# Reviewing a nanobody against a Planctomycetota FeS-binding protein

A phenylalanine on one of the target's strands lies where all the CDR loops of the starting nanobody meet. The target is an FeS-binding protein from Planctomycetota, possibly a single domain of it, and the binder is a 122-residue VHH.

Target sequence: MSPRKFFCTFPQERISEPIISHTLGEKFGVVPNIRAASIDDAVALVAVEIEGDPEQIEKAVAYLVEKGVKVEEMAADGENPSA

Starting nanobody: QVQLVESGGGLVQAGGSLRLSCAASGSIANAKLLGWYRQAPGKQRELVAVILMRRQREYADSVEGRSTISSDNAKNTVYLQLSSLKPEDTAVYYCNARFLDESDGWRFYKYWGQGTQVTVSS

Modelled complex:
């Protein structure tokens, strides 16, 4: 099953917490893979792929939203326009 | 490549107001972050205000209640309104835009302007 892709915006109070790197796997058994990040003292922008059971991915996203993370699901791989 | 050019800085007395503008050479509609940062002499650059996805706005505590960030996507311009200015607001103010490019592996791009000086006299 293809990984689902998300764009996440972490507020300042959540930047130091290892939510993606630890908690999602431990709580939901999903496998997050951080693809890109842009981080400073005030905000973290993170593009992540999450693999796992579809229901657990939805629970993981709901958990992120509960923690104040803004989450947007991104388009799947292969959606490039033809030349 | 996006170029950012700030304007609107200057000398102002404490208690006064300024509106800073940041004109972008390309579209800002898809930016993941549009922001204003500032750097005073001898200090690290710090966040002042940002617009995030879904038009969420965040402000540093030091300017909360005295600043407003906004954007006009049709004009590709970001604004920062500062009021009740204090000598501590003296700094070079920089515009920042961040984009996510998904087309060839995911990559963030950051663009910074050259800055505009704000000087607040007591």
């Amino acid at each position: 099953m293809s990984p689902r892709k998300f764009f996440c915006t972490f507020p300042q109070e959540r930047i130091s917490e290892p939510i993606i790197s630890h908690t999602l796997g431990e709580k939901f058994g999903v496998v997050p893979n951080i693809r890109a990040a842009s981080i400073d003292d005030a905000v973290a922008l993170v593009a992540v792929e999450i693999e796992g059971d579809p229901e657990q991915i939805e629970k993981a996203v709901a958990y992120l939203v509960e923690k104040g993370v803004k989450v947007e699901e991104m388009a799947a791989d292969g959606e490039n326009p033809s030349a | 490549q996006v170029q950012l050019v700030e304007s609107g800085g200057g000398l102002v007395q404490a208690g006064g107001s300024l509106r800073l503008s940041c004109a972008a050479s390309g579209s800002i509609a898809n930016a993941k972050l549009l922001g204003w940062y500032r750097q005073a002499p001898g200090k690290q650059r710090e966040l002042v205000a940002v617009i995030l996805m879904r038009r969420q706005r965040e402000y540093a505590d030091s300017v909360e209640g005295r600043s407003t960030i906004s954007s006009d996507n049709a004009k590709n311009t970001v604004y920062l309104q500062l009021s009740s200015l204090k000598p501590e607001d003296t700094a070079v103010y920089y515009c920042n835009a961040r984009f996510l490019d998904e087309s060839d592996g995911w990559r963030f791009y950051k663009y910074w302007g050259q800055g505009t000086q704000v000087t607040v006299s007591s």

Every structure here is predicted, and every verdict on binding is computed from those models rather than measured. Residues are numbered sequentially along each chain, not by an antibody scheme.

The phenylalanine is target Phe7, and the strands around it mix hydrophobic side chains such as Leu45 and Ala47 with charged ones such as Lys70 and Glu72. Swaps are always in the binder, and each variant is compared with the working design, the best so far, which at first is the starting nanobody.

## CDR2 and CDR3 across the strands

Swapping methionine 53 to proline in CDR2 is predicted to be neutral. The methionine reaches target Phe7, Lys70, Val71 and Glu72, while the compact proline ring touches only Phe7. The wider reach appears dispensable in this background, but nothing is gained and methionine stays.

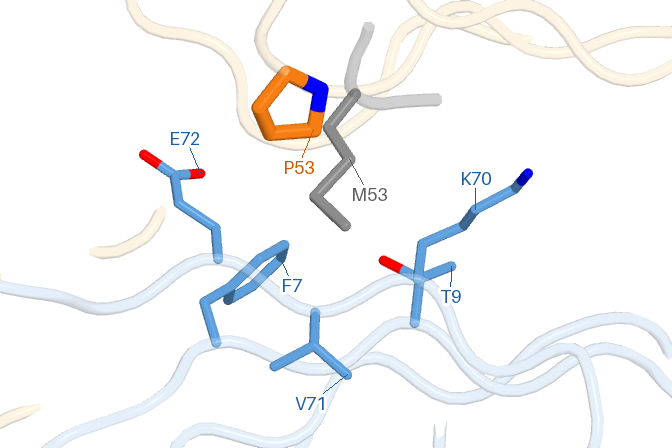
Methionine 53 to proline beside target Phe7, Lys70 and Glu72, with the old side chain gray, the new one orange and target residues blue. Throughout, dashed lines are the polar contacts of just the one model drawn; some don't hold up in repeat predictions, and the text doesn't count them.

Changing arginine 98 to proline in CDR3 is predicted to be severely damaging. The arginine forms a salt bridge with target Asp40, hydrogen-bonds to Ser38 and lies against Leu45. With proline, the model cannot place the binder reliably. Proline offers neither charge nor a hydrogen-bond donor, and it may also distort the base of the loop.

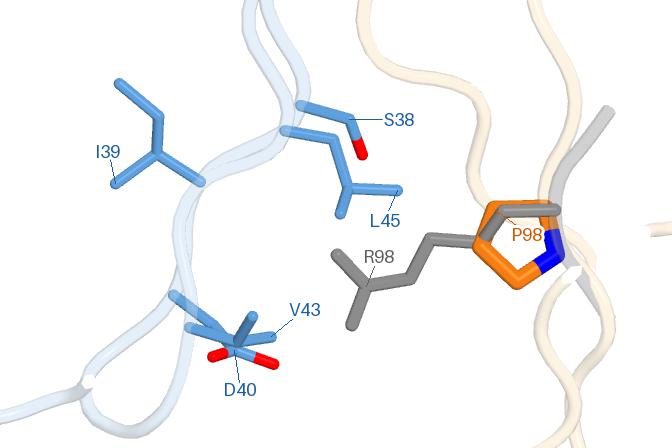
Arginine 98 to proline near target Ser38, Asp40 and Leu45, with the variant overlaid on the earlier design's pose.

Together, serine 103 to asparagine and tryptophan 106 to isoleucine are predicted to be tolerated. Position 103 has no lasting contact in either form. The tryptophan spreads over target Lys5, Arg35, Ala47, Val48, Glu49 and Met74, whereas isoleucine meets only Arg35 and Ala36. A broad footprint is thus not necessarily an essential one. Neither CDR3 swap is kept.

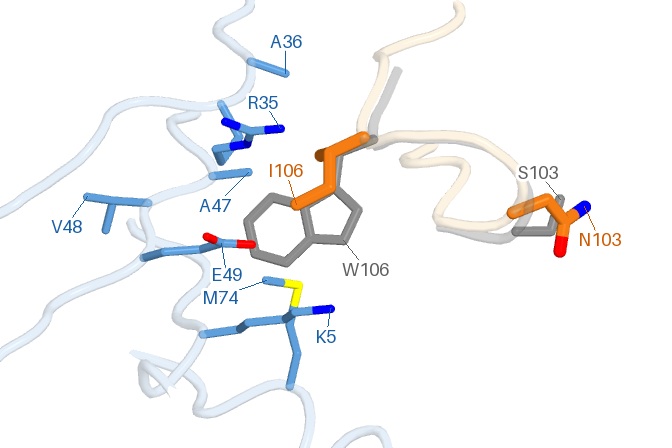
Tryptophan 106 to isoleucine and serine 103 to asparagine, with target Lys5, Arg35, Ala36, Glu49 and Met74.

With arginine 54 to glycine in CDR2, predicted affinity is essentially unchanged. The arginine only grazes target Val71, and glycine makes no persistent contact, so there is probably little to lose. The working design keeps its arginine.

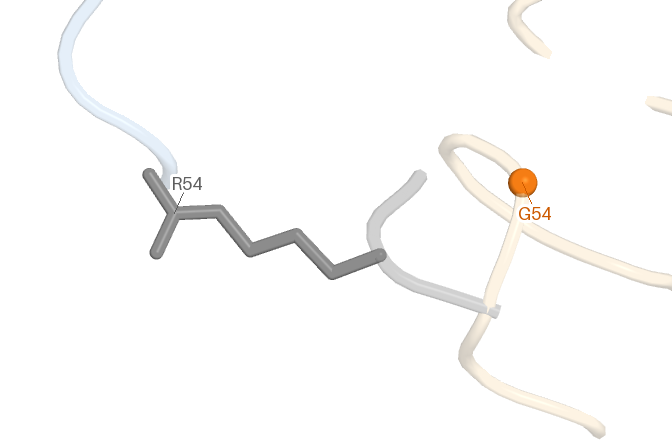
Arginine 54 to glycine, with the old binder overlaid on the new pose and no target residue near enough to draw.

The variant with arginine 98 to lysine underperforms in silico. Lysine preserves the salt bridge to target Asp40 and the contact with Leu45, but the hydrogen bond to Ser38 disappears. Charge alone seems insufficient: arginine's broad guanidinium group can serve the aspartate and the serine at once, which the lysine amine does not do here.

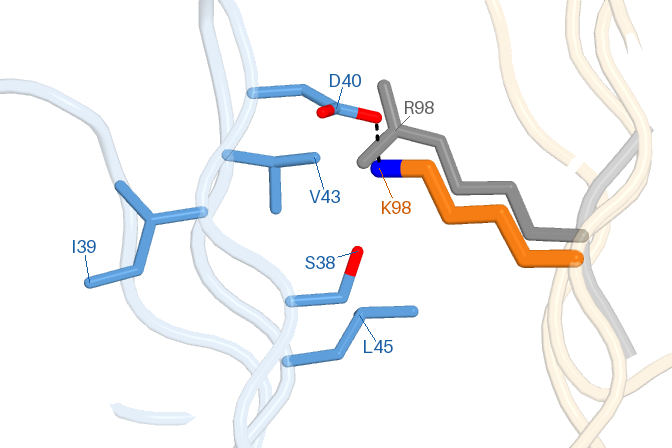
Arginine 98 to lysine among target Ser38, Asp40 and Leu45.

Combining arginine 98 to methionine with tryptophan 106 to phenylalanine makes the nanobody far less likely to bind, by the model. No dependable pose emerges, so there are no new contacts to read. Methionine cannot replace the polar bonds to target Ser38 and Asp40. The earlier variants make position 98 the likelier cause, though this pair does not isolate it.

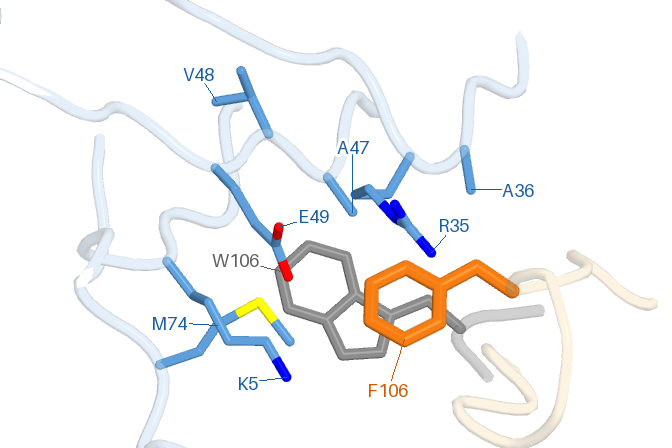
Tryptophan 106 to phenylalanine, with target Lys5, Arg35, Ala47, Glu49 and Met74.

Replacing leucine 100 with glycine in CDR3 is predicted to be deleterious. The leucine covers target Ala47 and Met74, and glycine leaves no side chain to do so. New contacts elsewhere, from binder Leu33 to target Val43, binder Glu58 to target Lys70 and binder Phe108 to target Ala47, do not compensate. Lost hydrophobic burial and a looser loop are both plausible causes. The starting nanobody remains the working design.

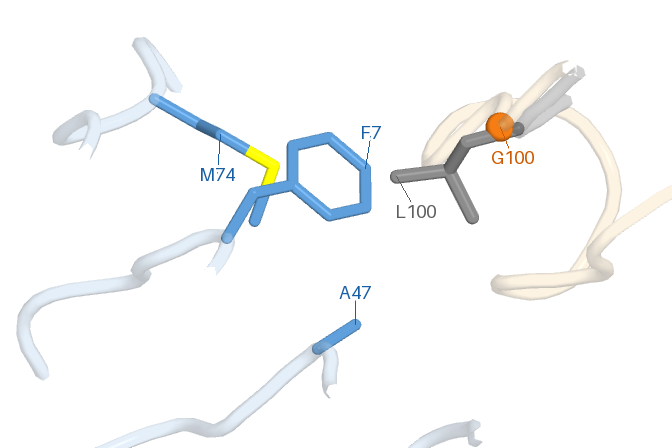
Leucine 100 to glycine next to target Phe7, Ala47 and Met74.

## Around Lys70 and Phe7

The swap of glutamine 56 to tyrosine in CDR2 is predicted to be advantageous, and it enters the working design. Both side chains rest on target Lys70, but an aromatic ring offers a broader face for the lysine's long chain, which may account for the gain. Binder Glu58 also picks up a salt bridge to that lysine, while binder Met53 loses touch with target Glu72.

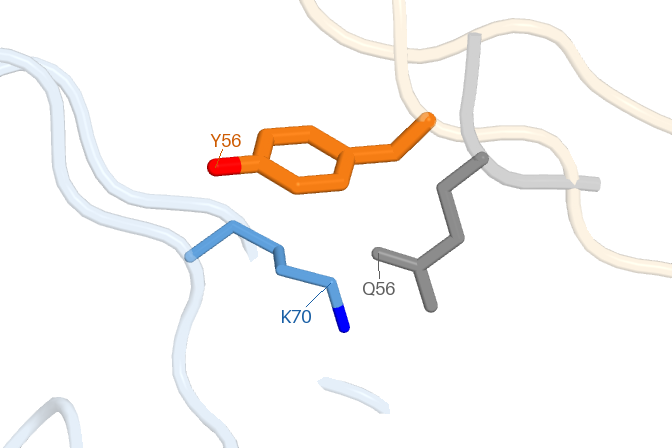
Glutamine 56 to tyrosine against target Lys70.

Tried again with Tyr56 in place, methionine 53 to proline lowers predicted affinity. Proline retains target Phe7 but gives up Lys70, and binder Trp106 separates from target Val48. The same swap was neutral earlier, and the contacts do not clearly explain the difference. Tolerance in one background need not carry into the next.

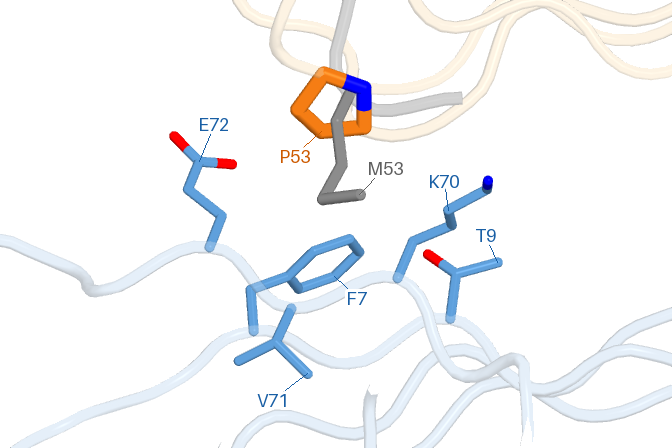
Methionine 53 to proline, with target Phe7, Thr9, Lys70 and Glu72.

With phenylalanine 108 to isoleucine in CDR3, the nanobody is more likely to bind, by the model, and the swap is carried forward. Isoleucine meets the same target residues as the ring did: Phe7, Ala36, Ala37, Ser38 and Leu45. Binder Leu100 now reaches target Phe7 as well. The smaller, branched side chain may fit this surface more closely and let its neighbor settle in.

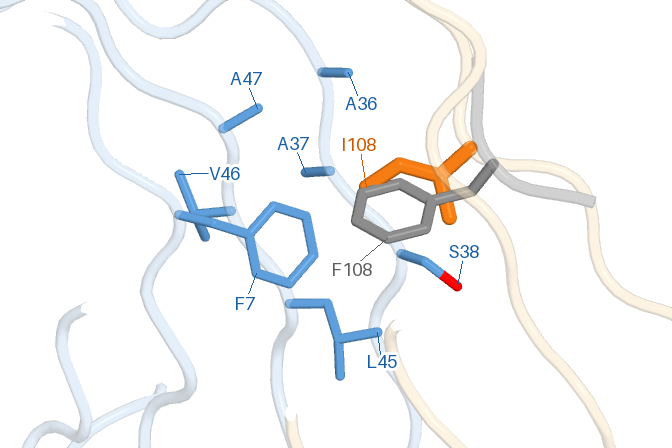
Phenylalanine 108 to isoleucine over target Phe7, Ala36, Ala37, Ser38 and Leu45.

Pairing methionine 53 to proline with arginine 55 to histidine is predicted to be damaging. The methionine here lies against target Phe7, Thr9 and Lys70, whereas proline merely brushes Thr9 and Glu72. Neither residue at position 55 holds a contact, and binder Tyr37 in the framework no longer rests against target Asp40. The loss resembles the previous proline result, although the histidine could contribute.

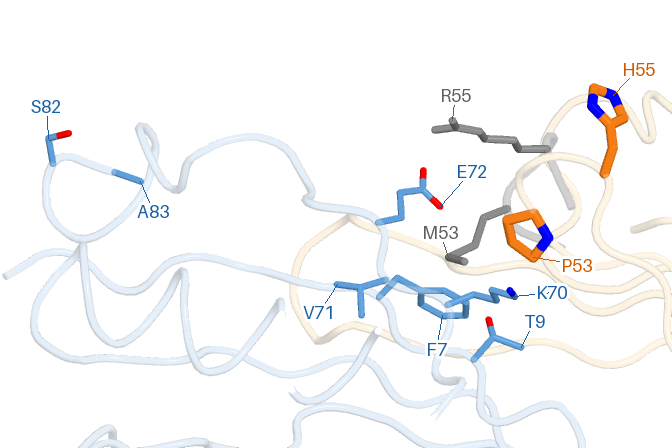
Methionine 53 to proline and arginine 55 to histidine, near target Phe7, Thr9, Lys70 and Glu72.

## CDR1 and the surrounding loops

A variant carrying alanine 29 to serine and glutamate 102 to methionine outperforms in silico and becomes the working design. Position 29, in CDR1, stays off the target. In CDR3, the glutamate lies on target Met74, while the methionine lies on Lys5 and Gly78. Removing a negative charge near the target's acidic Asp77 and Glu79 could help, but serine might also influence the shape of CDR1, so the credit belongs to the pair.

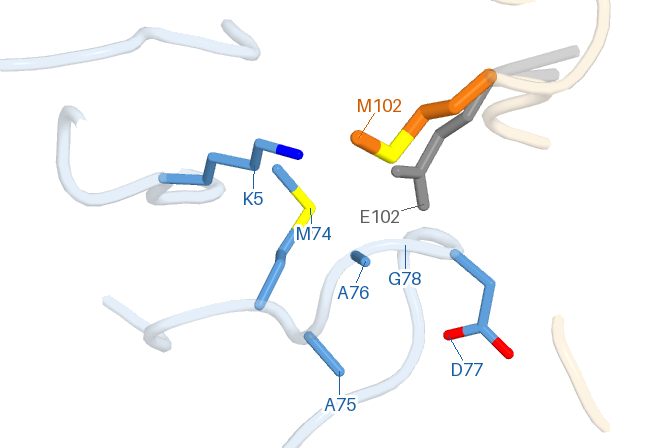
Glutamate 102 to methionine, with target Lys5, Met74, Asp77 and Gly78.

Predicted affinity is lower with leucine 33 to tyrosine in CDR1. Tyrosine keeps the contact with target Leu45 and adds Val43, but the framework pays for it. Binder Tyr37 loses its hydrogen bond and packing with target Asp40, and binder Leu47 leaves target Ala42. The larger ring probably props this edge of the interface open.

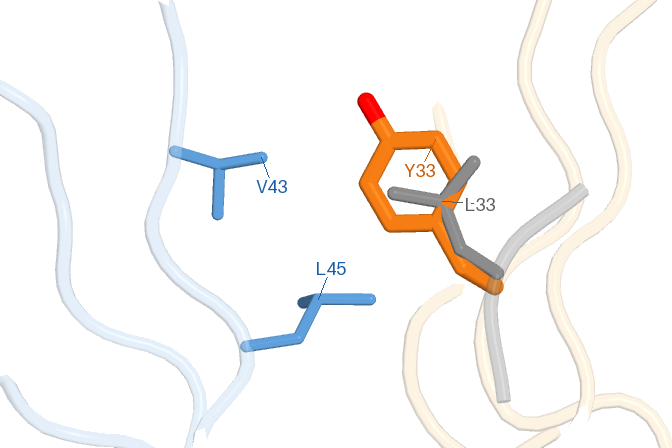
Leucine 33 to tyrosine beside target Val43 and Leu45.

Swapping lysine 32 to leucine along with arginine 55 to serine is predicted to be strongly deleterious. In the working design, the lysine lies on target Phe7 and hydrogen-bonds to the Gly78 backbone, and the arginine now forms a salt bridge with target Glu72. Leucine touches target Phe7 and Leu45, serine holds no contact, and both polar links vanish. Packing is also lost from binder Met53 to target Thr9, binder Met102 to target Lys5 and binder Ile108 to target Phe7. Removing positive charge near acidic residues may be the cause, but neither swap can be blamed alone.

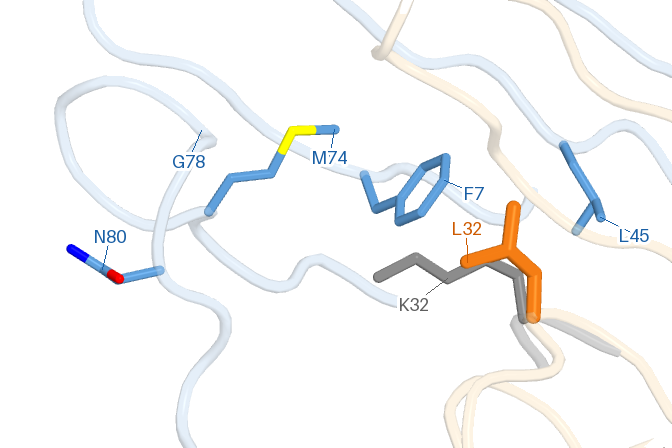
Lysine 32 to leucine among target Phe7, Leu45, Met74 and Gly78.

## The flanks near Glu72 and Glu79

Changing tyrosine 56 to histidine is predicted to be tolerated. Histidine sits against target Lys70 as tyrosine does, which suggests that a flat ring matters more than the tyrosine hydroxyl. With no advantage to the change, Tyr56 stays.

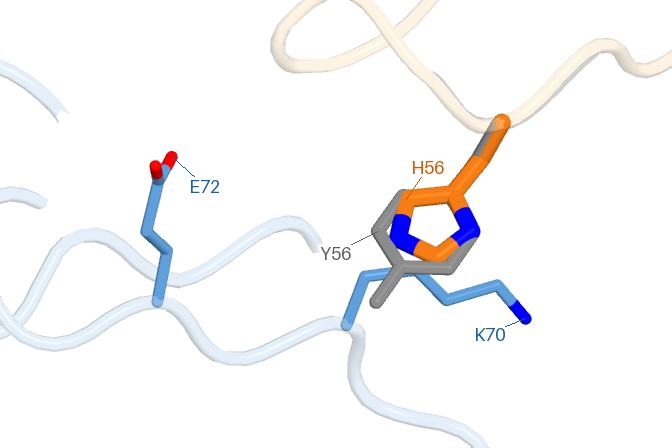
Tyrosine 56 to histidine near target Lys70 and Glu72.

The variant with leucine 52 to threonine in CDR2 is less likely to bind, by the model. Threonine gains a hydrogen bond to target Glu72 but gives up leucine's contact with Thr9, and binder Met53 comes off that target residue too. A hydrogen bond that competes with water is probably poor compensation for the lost packing.

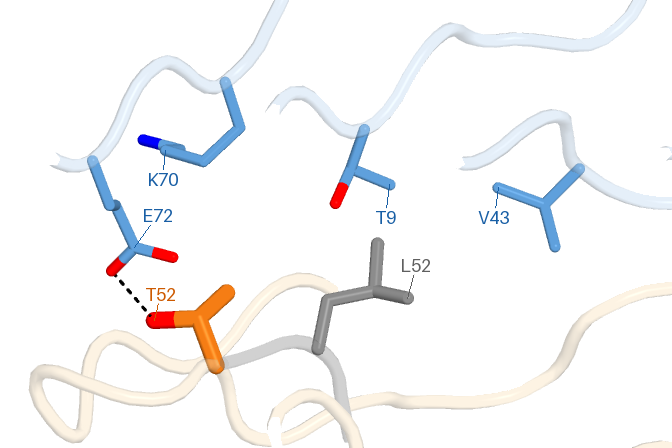
Leucine 52 to threonine, with target Thr9, Val43 and Glu72.

Leucine 33 to methionine, combined with methionine 53 to threonine, underperforms in silico. Like tyrosine before it, the new Met33 touches target Val43 as well as Leu45, and binder Tyr37 again loses packing against target Asp40. Thr53 retains target Glu72 but falls short of Phe7, Thr9 and Lys70. Binder Arg54 gains hydrogen bonds to the backbone of target Asn80 and Pro81, without rescuing the variant. Either swap, or both, could be responsible.

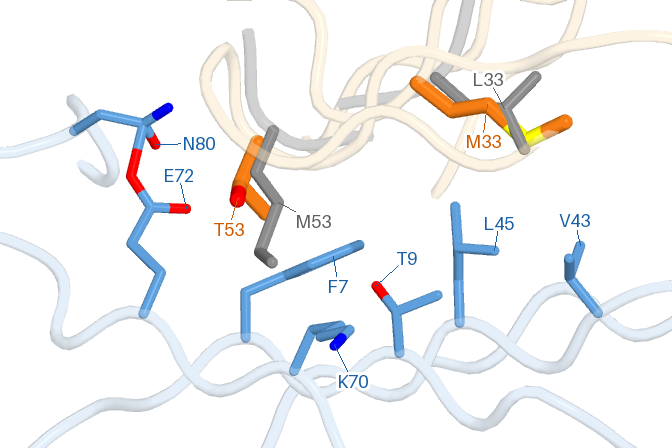
Methionine 53 to threonine and leucine 33 to methionine, with target Phe7, Thr9, Val43, Leu45 and Glu72.

The swap of asparagine 30 to arginine in CDR1 is predicted to be neutral. Asparagine hydrogen-bonds to target Glu79, whereas arginine rests against it without forming a salt bridge. Opposite charges in proximity evidently do not guarantee a predicted gain, perhaps because this target loop is flexible. Asn30 is retained.

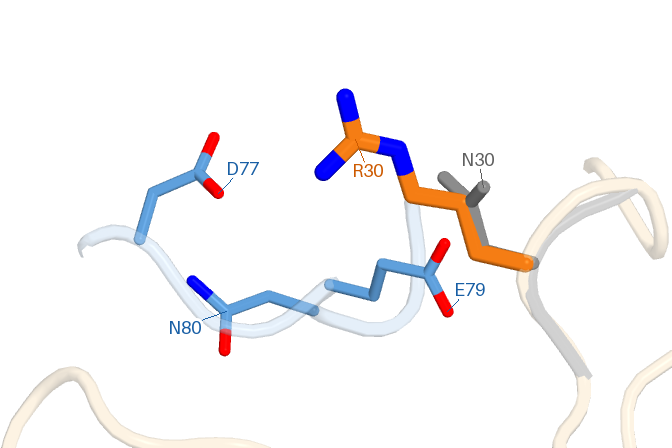
Asparagine 30 to arginine near target Asp77, Glu79 and Asn80.

## The assembled interface

The best design overall carries alanine 29 to serine, glutamine 56 to tyrosine, glutamate 102 to methionine and phenylalanine 108 to isoleucine. By the model, it is far more likely to bind than the starting nanobody, and its interface is predicted with confidence.

Final nanobody: QVQLVESGGGLVQAGGSLRLSCAASGSISNAKLLGWYRQAPGKQRELVAVILMRRYREYADSVEGRSTISSDNAKNTVYLQLSSLKPEDTAVYYCNARFLDMSDGWRIYKYWGQGTQVTVSS

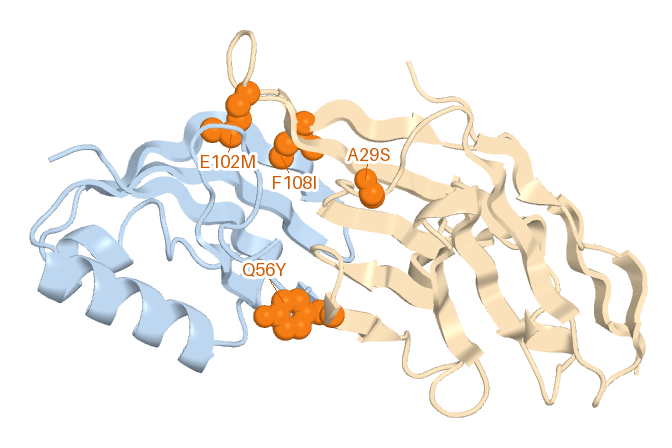
The whole final complex, with the target pale blue, the binder pale orange and side chains that differ from the start as orange spheres.

## What this target wants

The predictions favor a hydrophobic center held by specific polar contacts. Binder Arg98 is the clearest requirement, engaging target Ser38 and Asp40, and even lysine falls short there. Over target Phe7, Leu45, Ala47 and Met74, they favor aliphatic side chains: leucine at binder positions 33 and 100, and isoleucine at 108. In CDR2, they favor Leu52 and Met53 against target Thr9, and tyrosine or histidine at binder position 56 against target Lys70.

Binder Lys32 and Arg55, which reach target Gly78 and Glu72, are best preserved, while binder Ser29 and Met102 are favored together. In both cases the evidence covers the pair. Binder positions 30, 54, 103 and 106 appear more permissive, within the few swaps tried.

The predictions argue against stripping the side chain from binder position 100, shortening 53 once Tyr56 is present, or trading the packing at 52 for a hydrogen bond. They also disfavor bulk at binder position 33 that draws the framework away from target Asp40 and Ala42, since an added local contact can cost more elsewhere than it brings.